Substitutions in a minibinder directed at a galectin

The binder covers a surface of the galectin formed by β-strands near the two ends of the target chain, together with adjoining loops. This surface presents backbone groups available for hydrogen bonding and a mixture of aromatic, aliphatic and charged side chains. All structures and changes in binding described here are computed predictions that no measurement has confirmed.

Target sequence: MPVQFEAFCSGGLVPGWSLMVQGQTNSKDDEFEINFLSESGDIAFHFKPRFSNATLVCNSFQTSHWGEEEVFNVFPLELKEPFEIEIFSDSEYFHVFIQENKVAQYEHRHKPLASINKVQVLNDLRFPLVELSKKRLYRSAL

Starting binder, 92 residues: GIAFARVTYRRPADPRDTGRITAEVQFFDEDGNLLEAIPLGLPGMTLDDALAAQRRLVAERGLALSEDDFVFRQLTDDEWVTVNVTYRLIPA

A model of the two together, with the target as the first chain:
Amino acid sequence: MPVQFEAFCSGGLVPGWSLMVQGQTNSKDDEFEINFLSESGDIAFHFKPRFSNATLVCNSFQTSHWGEEEVFNVFPLELKEPFEIEIFSDSEYFHVFIQENKVAQYEHRHKPLASINKVQVLNDLRFPLVELSKKRLYRSAL
Amino acid sequence: GIAFARVTYRRPADPRDTGRITAEVQFFDEDGNLLEAIPLGLPGMTLDDALAAQRRLVAERGLALSEDDFVFRQLTDDEWVTVNVTYRLIPA
């Protein structure tokens, strides 16, 4: 899958960071994923909507293997429709919101949290807007 | 005083088209008023180059980027990728 967005933060992205992704799928591809990665290249948090059965899949890839999938059935996404996904992390969970509705939470499996330092959005979303912040910058003029 | 620095980096969405890359570092006061804008005019400039320039220009003013208070924002359309990275500034 091509990397459409990638950001790296040397101080770590967990806890306290928020990722917001706006976009839409195209007619040829219903697969995209969001990954938070560690310094070692492990996937601390893998998030993948599956349009074929309307489920959200969460997992981790550590020490060269996938863990147990966590599957969530609240799926407020439609092909080719604009969406907004927010992933916020605290010290215990990744929290996922789609269209401002809580759809998933995922307890941290990867430690130490400070080593989680990269985020990627994979595959071709149409017109993506990606925003990554730790603290809200309140700047109407910016 | 200077409270924020933003770099705006824009490139063609087609990665083979490097001729129309633009970048600029802007400085803002606490209220969000623009104080200074500095074009970065290097051909073939990467986002990493623009981020390094932002850090350098901030350091020249006796300041540093807050690694705890920034917004990284990327918008992609059919023609362009536009990236804005805004940091709150702290003493060096």

In the starting model, the binder's fifth strand, which includes Phe70 to Thr76, pairs with the target backbone at Pro128, Val130 and Leu132. Each step is compared with the baseline, meaning the best design up to that point.

In step 1, the binder bearing p.Thr76Leu is predicted to stick to the target as well as the starting design, which remains the baseline. Leucine keeps the threonine's backbone hydrogen bond and packing with target Pro128 and also reaches target Arg126, to no evident benefit.

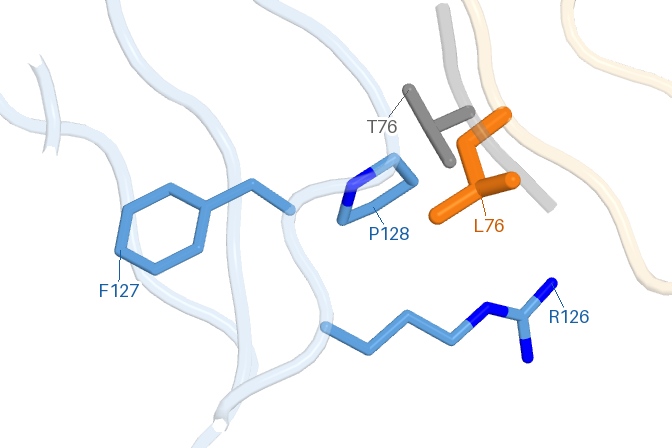
The p.Thr76Leu substitution, with the old side chain in gray, the new one in orange, and target Arg126, Phe127 and Pro128 in blue. Only one of the repeated predictions is pictured each time, with dashes for its possible hydrogen bonds; the text follows the consensus of the predictions, so the two can differ.

In step 2, with p.Gly32Met present, modelled binding appears unaffected. The loop glycine only grazes target Ala141 and Leu142, whereas methionine rests against Ala141. This contact with the target's tail seems to add little, and glycine stays.

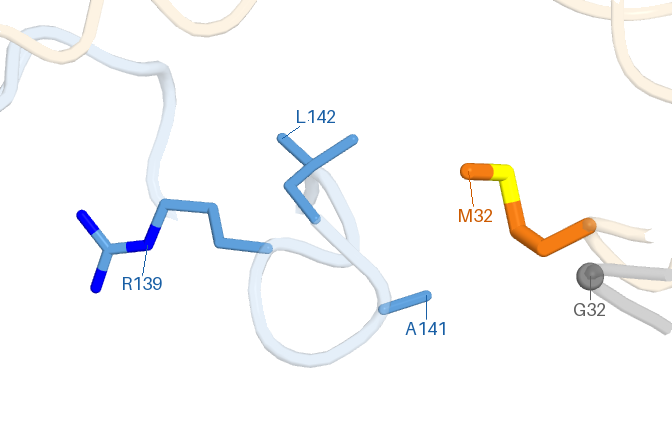
The p.Gly32Met site beside target Arg139, Ala141 and Leu142.

For p.Asp69Glu, in step 3, the model expects binding to hold. Aspartate, in the loop preceding the fifth strand, brushes target Lys135 and Leu137. The longer glutamate carries the same charge and lies against Leu137, and it is not adopted.

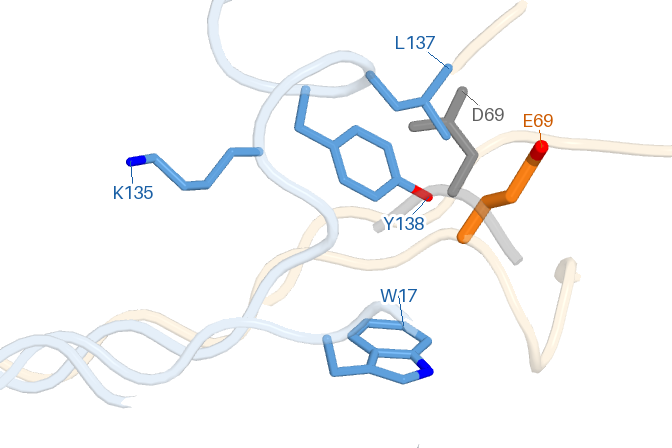
The p.Asp69Glu site with target Trp17, Lys135, Leu137 and Tyr138.

In step 4, p.Thr76Val probably leaves the binder holding the target far less tightly, according to the prediction, and is discarded. Threonine sits against target Pro128, but the valine variant cannot be placed reliably on the target. Valine is similar in shape and lacks the hydroxyl, yet leucine also lacks it and is tolerated in step 1, so the cause remains unclear.

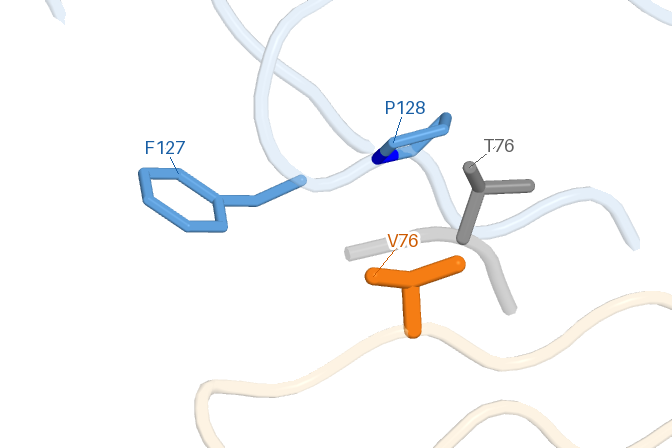
The p.Thr76Val site near target Phe127 and Pro128.

In step 5, the binder bearing p.Phe70Val is predicted to stick better than the baseline and replaces it. Phenylalanine touches target Cys9 and Trp17. Valine gives up Cys9, keeps Trp17 and gains a backbone hydrogen bond with target Lys134. A smaller, β-branched residue, well suited to strands, may let the two backbones pair over a longer stretch.

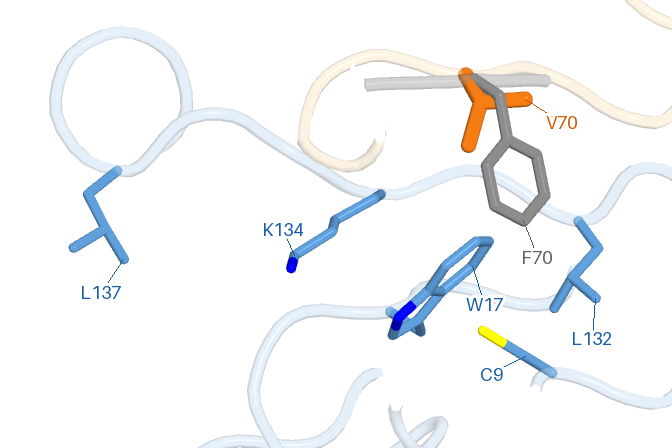
The p.Phe70Val site among target Cys9, Trp17, Leu132, Lys134 and Leu137.

In step 6, with p.Asp69Glu applied to the new baseline, computed binding appears unaffected. Aspartate now lies at the fringe of target Lys134 and Arg136, and glutamate only skims Lys134. Neither engages the target closely here, and aspartate is kept.

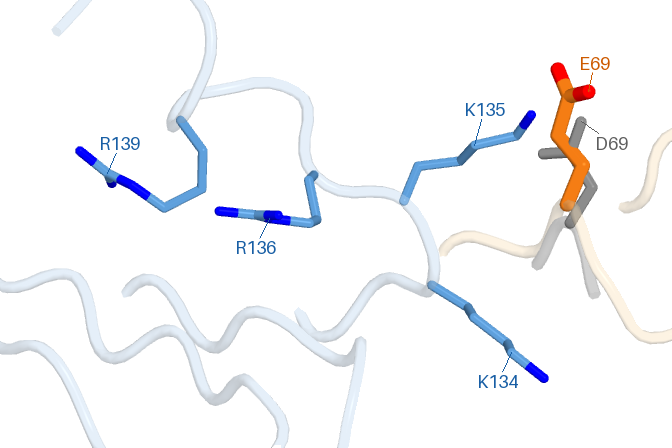
The p.Asp69Glu site with target Lys134, Lys135, Arg136 and Arg139.

For p.Val70Leu, in step 7, the model expects binding to hold. Leucine preserves both the contact with target Trp17 and the backbone bond to target Lys134, which suggests that a modest aliphatic side chain suffices even without β-branching. Valine remains in the baseline.

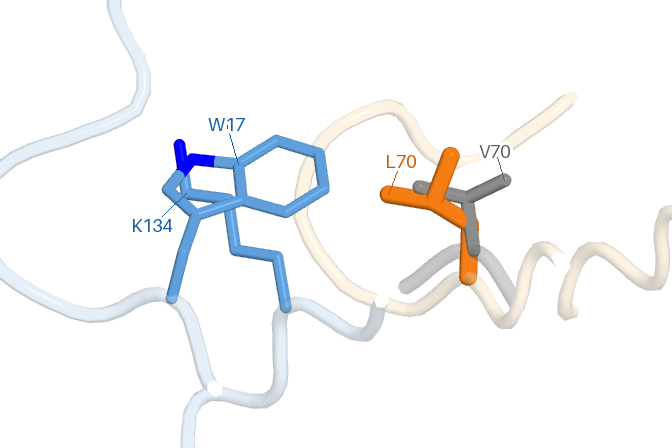
The p.Val70Leu site beside target Trp17 and Lys134.

In step 8, p.Phe72Ile is predicted to leave the binder gripping more tightly, and it is carried forward. Both residues pack against target Phe5 from the middle of the strand and share a backbone bond with target Leu132, but isoleucine also packs against Leu132. Its compact, branched shape probably fits this hydrophobic patch better than a flat ring.

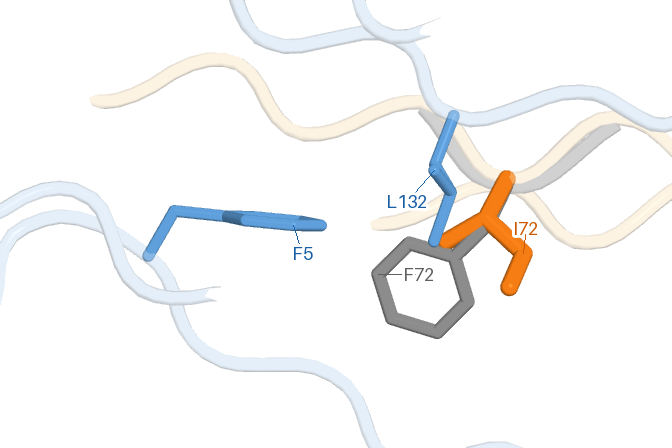
The p.Phe72Ile site with target Phe5 and Leu132.

In step 9, the binder bearing p.Val70His is expected to stick less well than the baseline and is set aside. Histidine still touches target Trp17, but the backbone bond to target Lys134 disappears, and new contacts from binder Asp69 and Val71 to target Leu137 do not compensate. Phenylalanine lacks the same bond, so a ring here may hinder strand pairing.

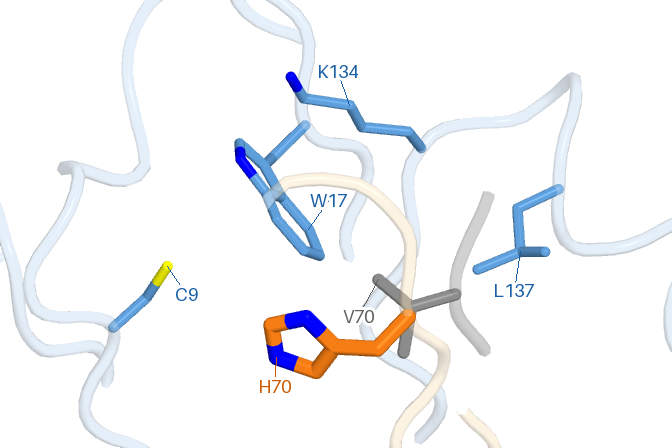
The p.Val70His site among target Cys9, Trp17, Lys134 and Leu137.

In step 10, in the presence of p.Gln74Met, predicted binding appears greatly diminished, and glutamine stays. Methionine keeps this strand position's packing against target Phe5 and its backbone bond with target Val130. However, it merely touches target Gln4, whose backbone forms a hydrogen bond with the glutamine side chain. Loss of that amide interaction is the likely cost.

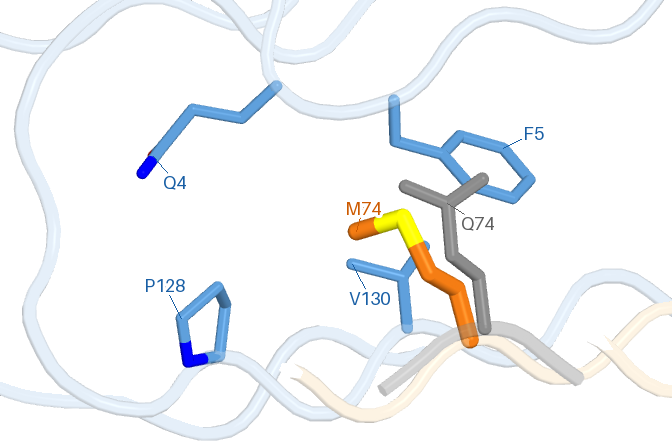
The p.Gln74Met site with target Gln4, Phe5, Pro128 and Val130.

For p.Val71Leu, in step 11, the model expects no real change in binding. Valine lies on the other face of the strand, against target Glu131 and Ser133. Leucine trades Ser133 for target Tyr138, while binder Arg73 gains packing against Glu131. The exchange seems even, and the baseline stands.

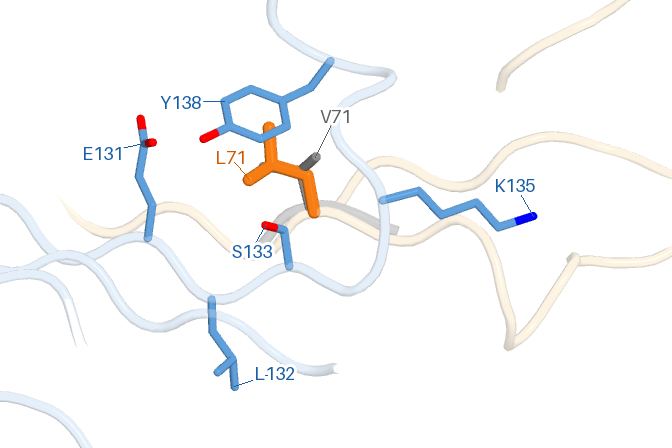
The p.Val71Leu site near target Glu131, Ser133 and Tyr138.

In step 12, p.Ser66Asp/p.Val71Thr probably tightens binding, as modelled, and both substitutions enter the baseline. Binder Ser66 has no stable target contact, whereas aspartate at this loop position forms a salt bridge with target Arg136. Threonine retains valine's contacts with target Glu131 and Ser133 and adds a hydrogen bond to target Lys135. Binder Asp68 also engages Arg136 through packing, a salt bridge and a backbone bond. Acidic and polar groups plausibly suit this basic stretch, although neither substitution can be credited alone.

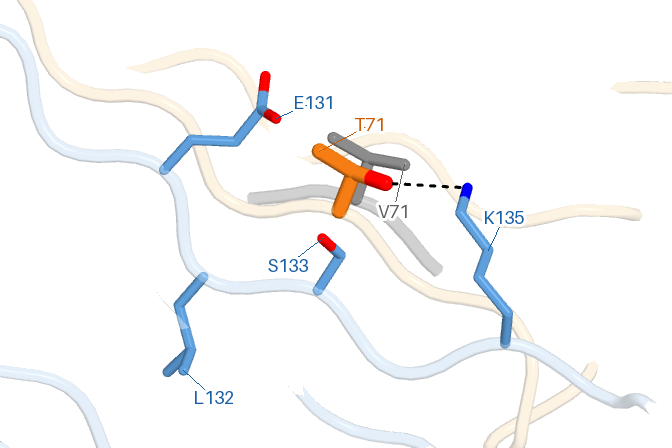
The p.Val71Thr site with target Glu131, Leu132, Ser133 and Lys135.

In step 13, the binder bearing p.Leu75Arg is predicted to stick better and becomes the baseline. Both side chains lie against target Leu129, so the contacts do not explain the gain. Arginine has an aliphatic stem that can supply such packing while leaving its charged tip in water.

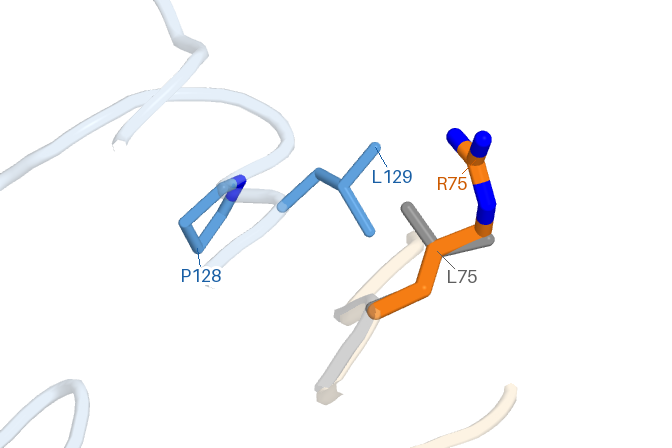
The p.Leu75Arg site beside target Pro128 and Leu129.

In step 14, with p.Ile72Phe/p.Gln74Phe present, computed binding appears sharply diminished, and the pair is dropped. Binder residue 72 shifts its packing from target Phe5 and Leu132 to Trp17. Binder Phe74 touches target Phe5 and Val130 but loses the hydrogen bond to Gln4. Both positions keep their backbone pairing, yet binder Thr76 parts from target Pro128. The two rings may crowd the interface and lift the strand's end, though their effects cannot be separated here.

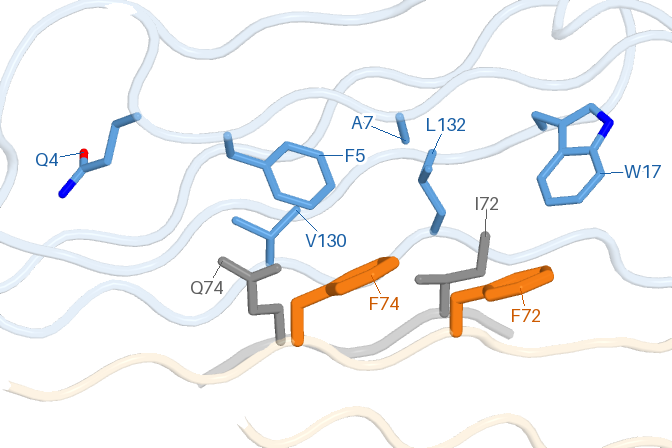
The p.Ile72Phe/p.Gln74Phe sites with target Gln4, Phe5, Ala7, Trp17, Val130 and Leu132.

For p.Phe4Pro, in step 15, the model expects binding to hold. In this baseline, position 4 of the binder's first strand makes no lasting target contact with either residue. Binder Arg88 moves near the similarly charged target Arg136 without apparent penalty. Phenylalanine is retained.

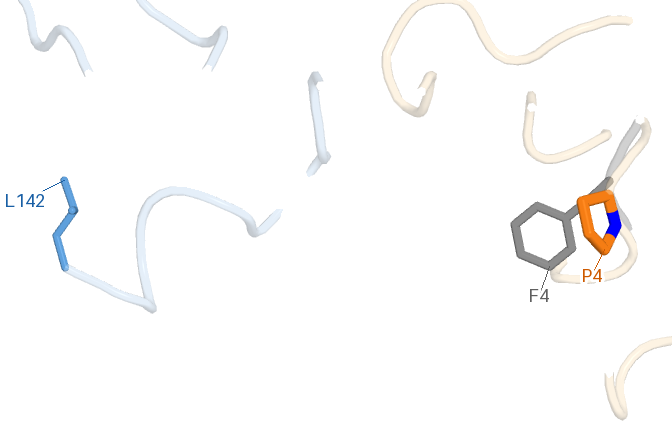
The p.Phe4Pro site with target Leu142.

In step 16, p.Gln74Met on the current baseline is predicted to leave the binder attached far less tightly, and it is rejected. As in step 10, the contacts with target Phe5 and Val130 survive and the hydrogen bond to Gln4 is lost. Binder Asp68 also loses its packing and salt bridge with target Arg136. The repeated result supports a specific need for the glutamine amide.

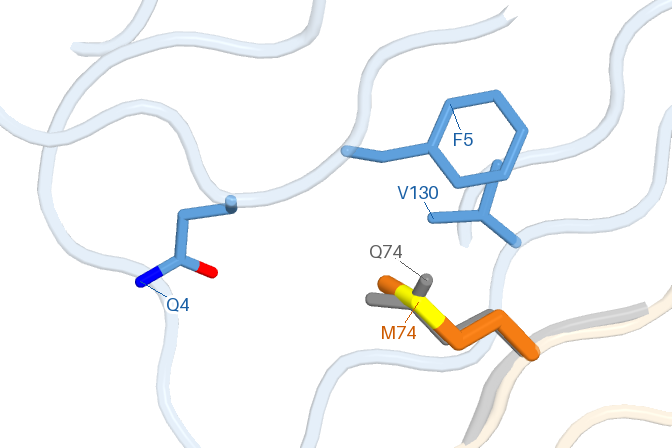
The p.Gln74Met site beside target Gln4, Phe5 and Val130.

In step 17, the binder bearing p.Thr76Leu is expected to stick less well than the baseline, so threonine stays. Both residues pack against target Pro128 and bond to its backbone, leaving the decline unexplained. The same substitution is neutral in step 1, which suggests that its effect depends on the surrounding sequence.

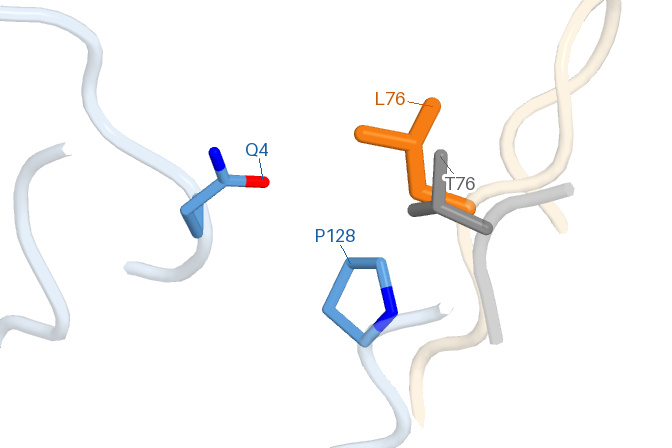
The p.Thr76Leu site with target Gln4 and Pro128.

The best design overall is that of step 13, p.Ser66Asp/p.Phe70Val/p.Val71Thr/p.Phe72Ile/p.Leu75Arg. Its interface is modelled with confidence, and it is predicted to bind far better than the starting design.

Final binder sequence: GIAFARVTYRRPADPRDTGRITAEVQFFDEDGNLLEAIPLGLPGMTLDDALAAQRRLVAERGLALDEDDVTIRQRTDDEWVTVNVTYRLIPA

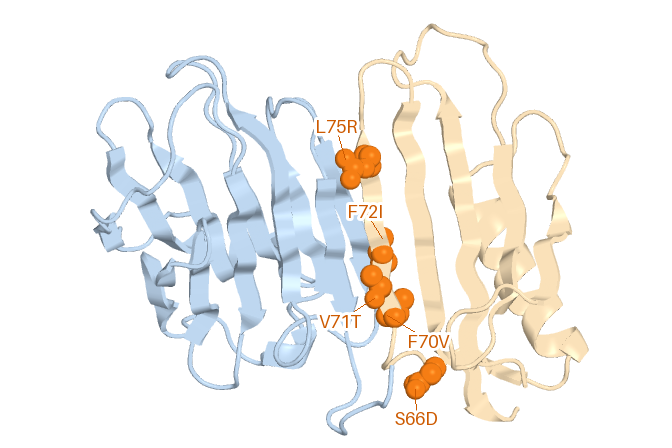
The final complex, with the target in pale blue, the binder in pale orange and the side chains that differ from the start as orange spheres.

The predictions favor a binder strand whose positions 70, 72, 74 and 76 pair with the backbone of target Lys134, Leu132, Val130 and Pro128, respectively. The preferred side chains are valine or leucine at 70 against target Trp17, isoleucine at 72 against target Phe5 and Leu132, glutamine at 74 to bond with the backbone of target Gln4, and threonine at 76. On the opposite face, the favored design has Thr71 bonding to target Lys135, Arg73 forming a salt bridge with target Glu131, and Arg75 lying over target Leu129. An acidic binder loop of Asp66, Asp68 and Asp69 complements the basic target segment from Lys134 to Arg136. The predictions disfavor rings at 70 and 72, hydrophobic replacements for Gln74, and valine or, depending on context, leucine at 76.